The target is a NUDIX domain-containing protein from Actinomycetes.

Target sequence: MIRPRKRVAAYVIRDRRPGAELLVFDHVGMPEAGTQIPAGGVRPGEGLEAAVLREVEEETGLVTASVVRQVTVEDKPHPQTRQPRSTTFFHLQVPADTADAWNHTVRGEDGDAGMTFACRFLPLPLETALADEQDAWLGRVDARWTTGRVSGARPRRCGGRRSGGRRRRG

Starting minibinder: GLSLDDIDPRTARPIAKARELFQANGKTDQELIDLMIEISSTNMTFKQFLERLRSLGVEFTDGHKEDLQAFWYLFNR

Backbone model:
Amino acid sequence: MIRPRKRVAAYVIRDRRPGAELLVFDHVGMPEAGTQIPAGGVRPGEGLEAAVLREVEEETGLVTASVVRQVTVEDKPHPQTRQPRSTTFFHLQVPADTADAWNHTVRGEDGDAGMTFACRFLPLPLETALADEQDAWLGRVDARWTTGRVSGARPRRCGGRRSGGRRRRG
Amino acid sequence: GLSLDDIDPRTARPIAKARELFQANGKTDQELIDLMIEISSTNMTFKQFLERLRSLGVEFTDGHKEDLQAFWYLFNR
């Protein structure tokens, strides 16, 4: 059976007055990528919690995040190629004294230029949707964190999968 | 099914630049589509992507790397 590409995504939360904030980043030099959360593929043999912490460190430099819980599994194909993706979303937390904003460069191997991500915290709930509907499941962490309906976006439904070809559950 | 003519114009620039590079190296649109599928279905790093381009016979300079990184990122997400 062919399996979707396994990915993780991180809702990294900072609790600081006047309320909770979400870690996001923009790819410096590529505005078409949009504002995003840490996310990426799970390596062979890698646990999901280890993968999400690794992606946070690689994309933001933060090593202080801790996993609170798994939030949901999203089955949503790649927007261009339609290749299947199964993304596990996690709630993570960081210390209140984490920096408000910084640039992080993901170093390439063997002299390759790295990507630079402009990291920052946004107050929850968000005013504007994230790229690739990444904000879709914030309301499952806390119902007050559901993004406004500016874009009309809704959480993606997953069809149920059963032994023997079940539908995915959304 | 995937067609390069159906790409959203807002995300089309990295794809258009990759298509130009492929055409300059005698590669077809289907070969580019196959690469897009490979990136979006595997855990290919940017370094591995550049190595993959070389193995396909696609030559590029340092001047191409910013556009290639943007292309790779769109499909690696």

All structures and binding outcomes here are computational predictions, and none has been measured.

The first step put tryptophan in place of the binder's Arg10, isoleucine in place of Lys47 and tyrosine in place of Ala70. The originals grazed target Glu32 and touched Asp110 and Met30, respectively. Predicted binding was about unchanged, so the starting design remained the baseline. Tyr70 reached target His27, Gly29 and Met115, but the Asp110 contact vanished, perhaps offsetting that gain.

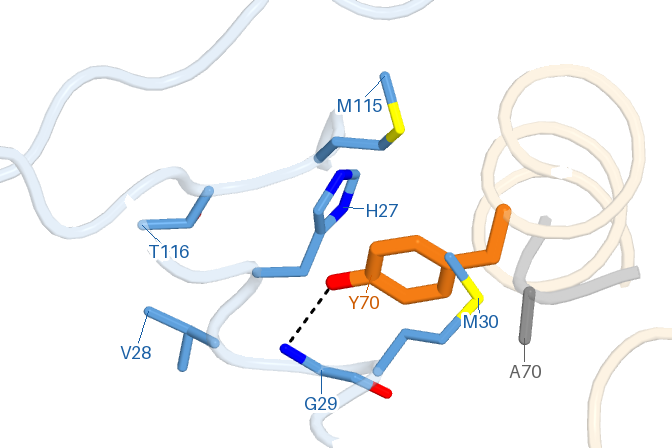
Tyrosine (orange) in place of Ala70 (gray), with target His27, Gly29, Met30 and Met115 in blue. Each close-up shows one of several predicted models, with close polar atoms joined by dashes; the text counts only contacts that most of the models share.

Next, binder helix 2 received leucine in place of Ile37 and tyrosine in place of Ser40. Both originals lay against target Thr81 and Gln83, and the serine also touched His78 and hydrogen-bonded to Thr81. The pair was predicted to bind far worse. Leu37 kept its neighbors, but Tyr40 lost His78 and Thr81, suggesting that the ring did not fit there.

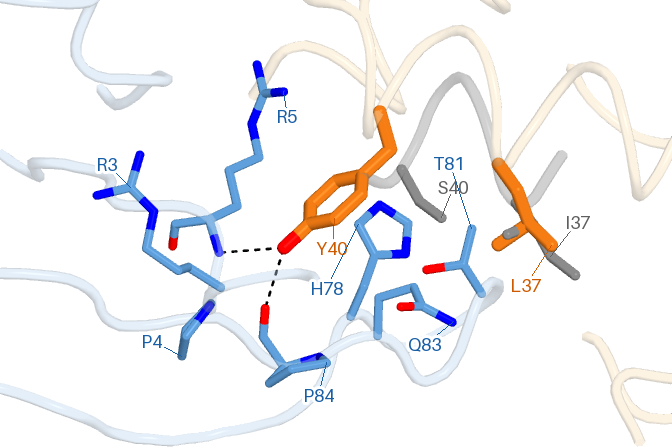
Tyrosine in place of Ser40 and leucine in place of Ile37, near target His78, Thr81 and Gln83.

Step three tried leucine in place of Arg10, beside target Glu32, and tryptophan in place of Asn76, whose backbone bonded to target Arg5. These were predicted to be harmless, but were not kept. Trp76 held that bond and added contacts with target Gly40 and Glu55, to no evident benefit.

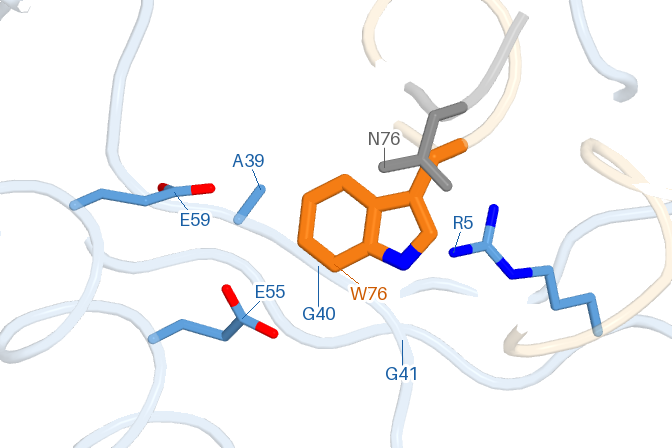
Tryptophan in place of Asn76, near target Arg5, Gly40 and Glu55.

Step four combined lysine in place of Leu2, asparagine in place of Ile39 and valine in place of Phe75. On the target, the leucine had touched Thr81, the isoleucine had grazed Arg5, and the ring had covered His78, Gln80 and Thr81. The variant ranked far lower. Val75 kept only a backbone bond to target His78, and binder Ser40 lost its hydrogen bond, so valine may have been too short to support this patch.

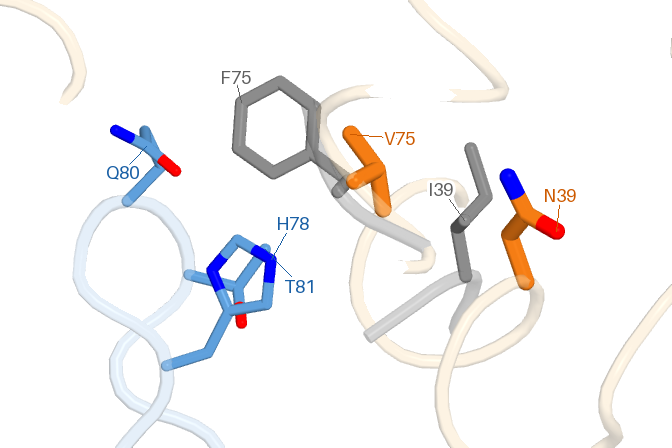
Valine in place of Phe75 and asparagine in place of Ile39, with target His78, Gln80 and Thr81.

Then came histidine in place of Pro14, glutamate in place of Ile39 and methionine in place of Tyr73. Only the tyrosine had been well engaged, touching target Met30, Met115 and Phe117 and hydrogen-bonding to Gln36. The set was predicted to diminish binding sharply. Met73 retained the hydrophobic contacts but lost the bond, and backbone bonds to target His78 and Arg85 also disappeared. These losses probably outweighed His14's new bond to target Glu32.

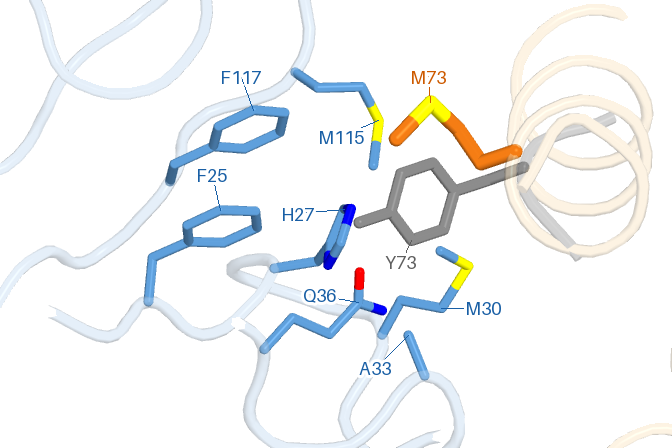
Methionine in place of Tyr73, among target Met30, Gln36, Met115 and Phe117.

Step six used valine in place of Leu2 and methionine in place of both Ser40 and Gln69. The first two had touched target Thr81, and the glutamine Met115. The result was expected to be a weaker binder. Both methionines contacted more of the target, but that apparently could not compensate for losing the serine's hydrogen bond.

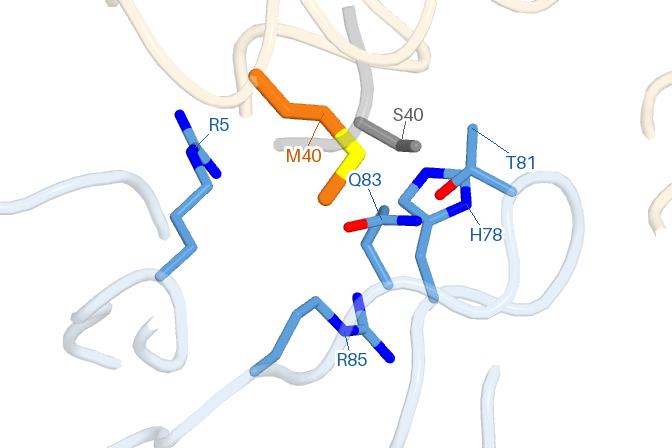
Methionine in place of Ser40, near target Arg5, His78, Thr81 and Gln83.

Step seven put valine in place of Ile7, which had no lasting target contact, and methionine in place of Phe75, the ring over target His78, Gln80 and Thr81. This design was predicted to bind far better and became the baseline. Met75 stayed against His78 and Gln80, while binder Thr11, Pro14 and Met36 gained contacts with target Gln80, Glu32 and Thr81, respectively. A flexible chain may have let the binder settle closer, although Val7, still without a steady partner, could have contributed indirectly.

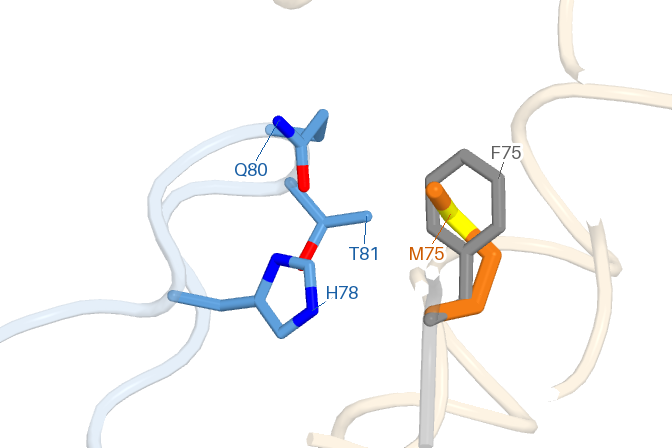
Methionine in place of Phe75, beside target His78, Gln80 and Thr81.

Onto that baseline went glutamate in place of Ser40, tryptophan in place of Asn43 and tyrosine in place of Arg77. The serine had bonded to target Thr81, the asparagine to Arg5 and Val42, and the arginine to Ala33 and Arg85. The combination ranked much lower. Both aromatics added packing, but Glu40 lost Thr81, making it the likeliest cause.

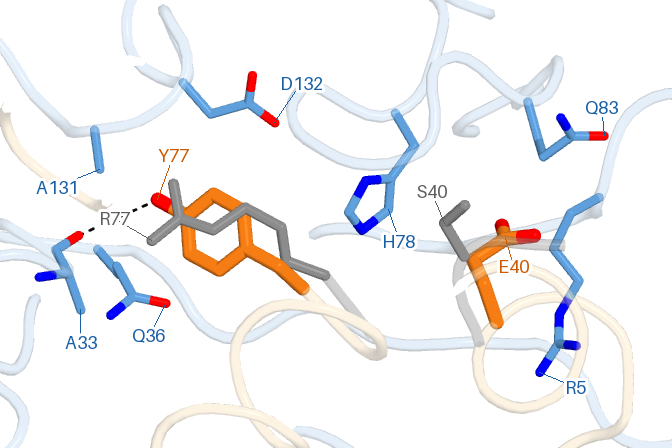
Tyrosine in place of Arg77 and glutamate in place of Ser40, with target Gln36, His78 and Asp132.

Step nine introduced phenylalanine in place of Gln69, alanine in place of Leu74 and tryptophan in place of Arg77. The old side chains had met target Met115, Glu32 and Ala33, respectively. Together the replacements were predicted to boost binding, and all three entered the baseline. Phe69 spread across target Val106, Arg107 and Ala113 through Met115, while Trp77 bonded to target Gln36 and lay against Pro79, Asp132 and Gln134. Ala74 kept only a backbone bond to target His78. Burying the rings plausibly helped, but the binder also shifted, so no single replacement could be credited.

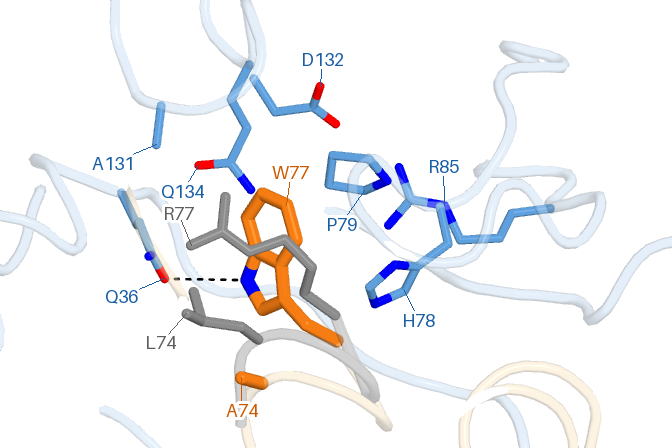
Tryptophan in place of Arg77 and alanine in place of Leu74, near target Gln36, His78, Pro79 and Asp132.

Step ten tested asparagine in place of Asp6, which grazed target Gln80, serine in place of Thr42, backbone-bonded to target Arg5, and glutamine in place of Trp77, beside target Pro79. The ranking hardly moved, and the baseline stood. Gln77 lost the ring's packing but had backbone bonds to target Arg7 and Arg85, suggesting that the indole was dispensable.

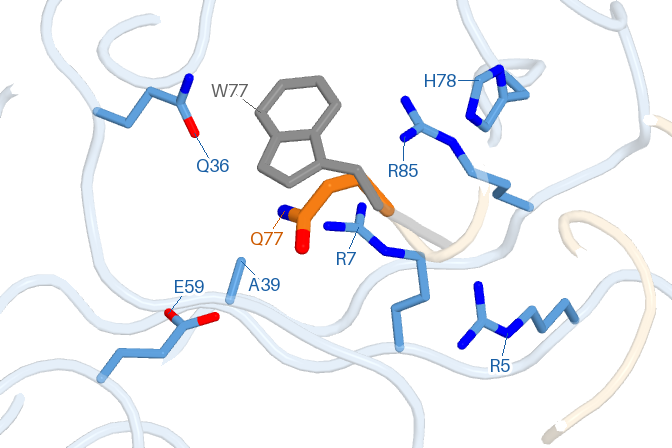
Glutamine in place of Trp77, with target Arg7, Gln36 and Arg85.

Binder helix 4 then took arginine in place of Glu66, tryptophan in place of Phe69 and serine in place of Tyr73. The glutamate had bonded to target Gly114, both rings had touched Met115, and the tyrosine now bonded to Glu59. This was predicted to be harmful. Trp69 stayed on the hydrophobic patch, but Arg66 and Ser73 made no lasting contact, which probably explained the decline.

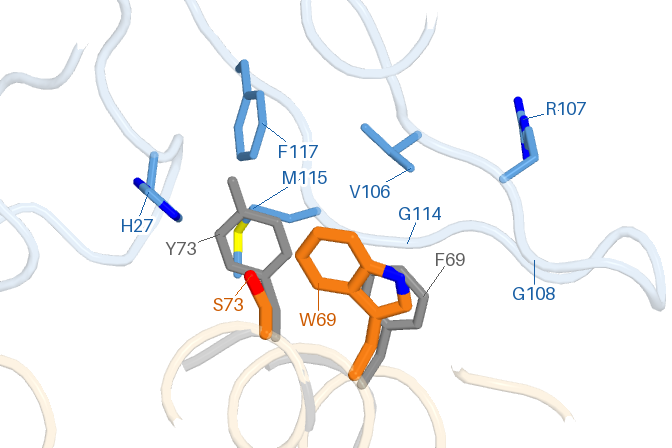
Tryptophan in place of Phe69 and serine in place of Tyr73, near target Val106, Met115 and Phe117.

Step twelve put leucine in place of Glu66 and tyrosine in place of Phe69, both by target Gly114, plus asparagine in place of Met75, which touched target Gln80. It was predicted to bind worse. Leu66 traded a hydrogen bond for packing, Tyr69 lost target Arg107 and Ala113, and the short, polar Asn75 lost target Gln80. Any of these could have mattered.

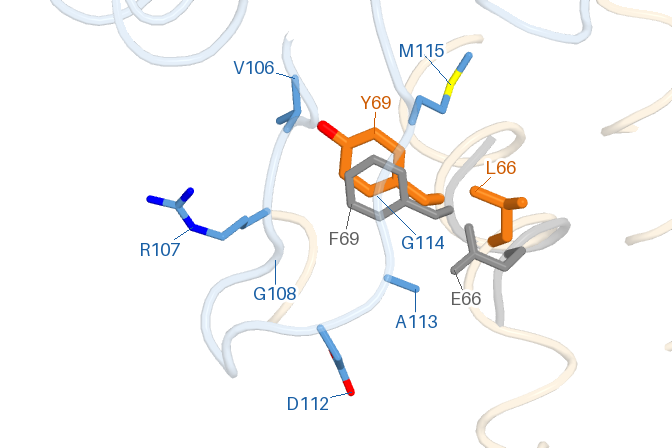
Tyrosine in place of Phe69 and leucine in place of Glu66, with target Val106, Gly114 and Met115.

Step thirteen brought arginine in place of Pro9, phenylalanine in place of Pro14 and arginine in place of Lys47. The originals had brushed target Glu32, rested on Met30 and brushed Glu109, respectively. The design ranked lower, despite a salt bridge from Arg47 to target Glu109. The contacts offered little explanation, though removing two prolines may have loosened the binder.

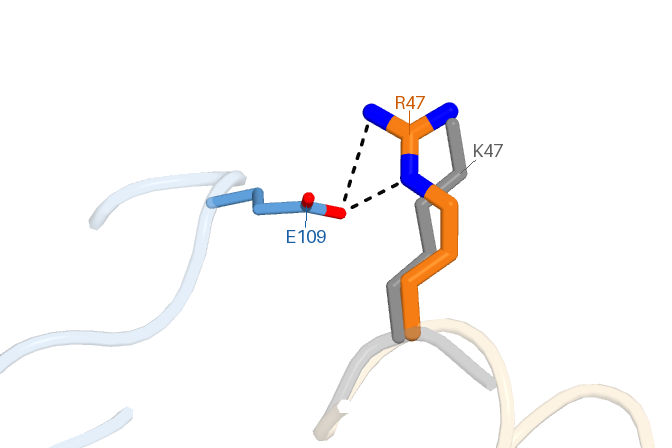
Arginine in place of Lys47, beside target Glu109.

Next were histidine in place of Asp8, leucine in place of Arg10 and isoleucine in place of Ser40. The aspartate's backbone had bonded to target Gln80, the arginine had spanned Glu32, Ala33, Ala131 and Asp132, and the serine had bonded to Thr81. The variant was expected to be a weaker binder. His8 kept its backbone bond, but Leu10 only skimmed the target and Ile40 lacked the hydroxyl, both plausible costs.

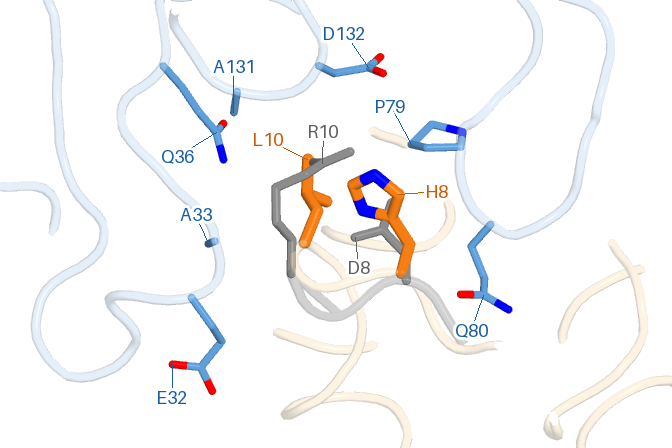
Leucine in place of Arg10 and histidine in place of Asp8, near target Glu32, Gln80 and Asp132.

Step fifteen paired phenylalanine in place of Ile15, which touched target Gln80, with glutamate in place of Asn43, loosely beside target Arg5, Val42 and Pro44. The pair was predicted to diminish binding. Glu43 formed a salt bridge with target Arg5, but binder Phe15 lost contact and Thr11 lost its bond to target Gln80, which may have cost more.

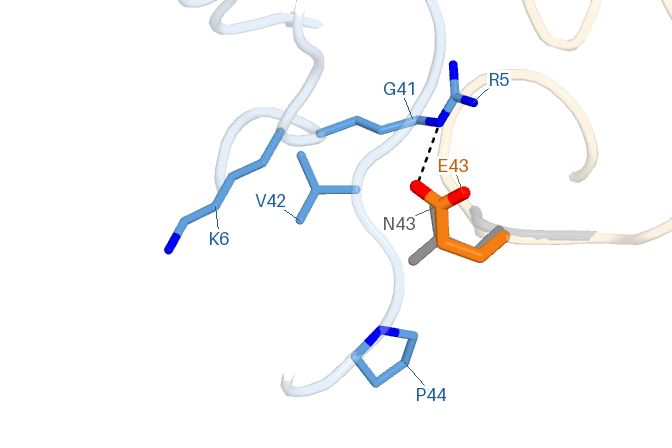
Glutamate in place of Asn43, with target Arg5, Gly41 and Val42.

Step sixteen placed lysine in place of Ser40, aspartate in place of Ser41 and leucine in place of Met75, all of which had contacted the target between His78 and Gln83. It ranked far lower. Lys40 retained only target Gln83, Asp41 disengaged, and Leu75 lost its backbone bond and Gln80 contact. The grip on this stretch seemed largely undone.

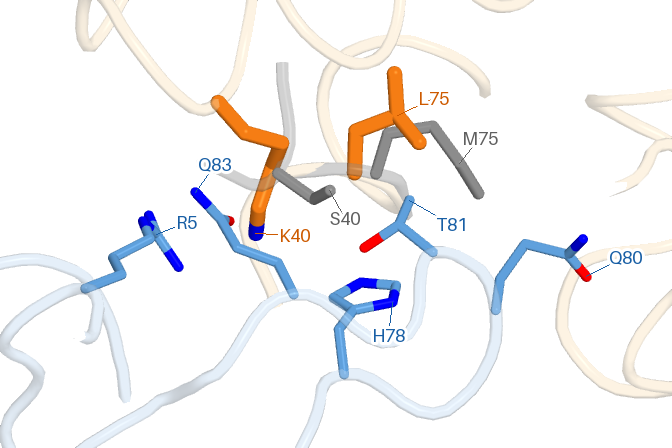
Lysine in place of Ser40 and leucine in place of Met75, near target His78, Gln80, Thr81 and Gln83.

Step seventeen tried lysine in place of Asp8, tyrosine in place of Asn76 and arginine in place of Trp77, whose hydrogen-bond partners included target Gln80, Arg5 and Gln36, respectively. The set was predicted to be neutral and was not kept. Tyr76 bonded to target Glu55, and Arg77 formed a salt bridge with target Glu59, gains perhaps canceled by repulsion from target Arg7 and the lost ring packing.

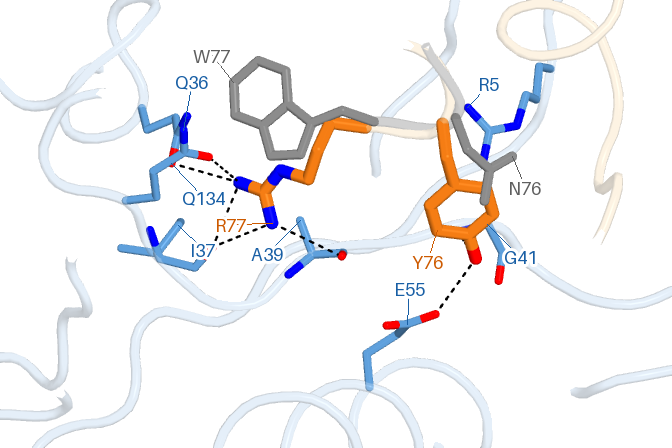
Arginine in place of Trp77 and tyrosine in place of Asn76, with target Arg5, Gln36, Glu55 and Gln134.

The best design was the one from step nine, carrying Val7, Phe69, Ala74, Met75 and Trp77. It ranked far higher than the start and had a confidently predicted interface.

Final sequence: GLSLDDVDPRTARPIAKARELFQANGKTDQELIDLMIEISSTNMTFKQFLERLRSLGVEFTDGHKEDLFAFWYAMNW

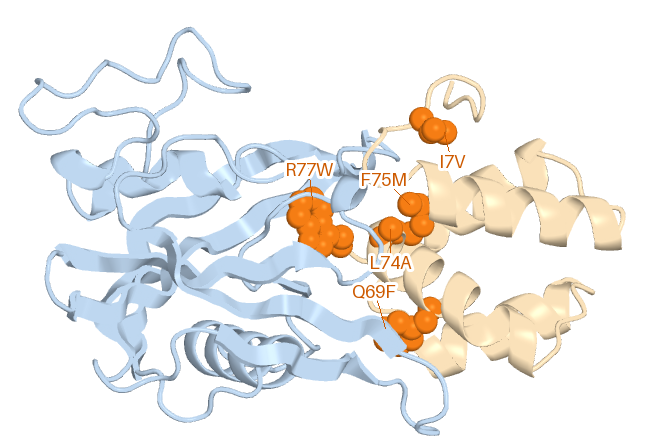
The final complex, with the target pale blue, the binder pale orange and side chains that differ from the start as orange spheres.

Overall, the predictions favored a close fit to the target's His78 to Gln83 stretch. That meant a small hydrogen-bonding serine at binder position 40, since every variant with something larger ranked lower, and methionine at 75 rather than valine, asparagine or leucine. Around target Met115, they favored phenylalanine at binder position 69 and tyrosine at 73, which supplied both packing and a hydrogen bond. Binder positions 76 and 77 tolerated varied side chains while keeping backbone bonds to target Arg5 and Arg85.

Because replacements always came in groups, these preferences remain inferences. They argue against crowding binder position 40, removing the ring at 73, or giving up contacts with target Gln80 for a salt bridge elsewhere.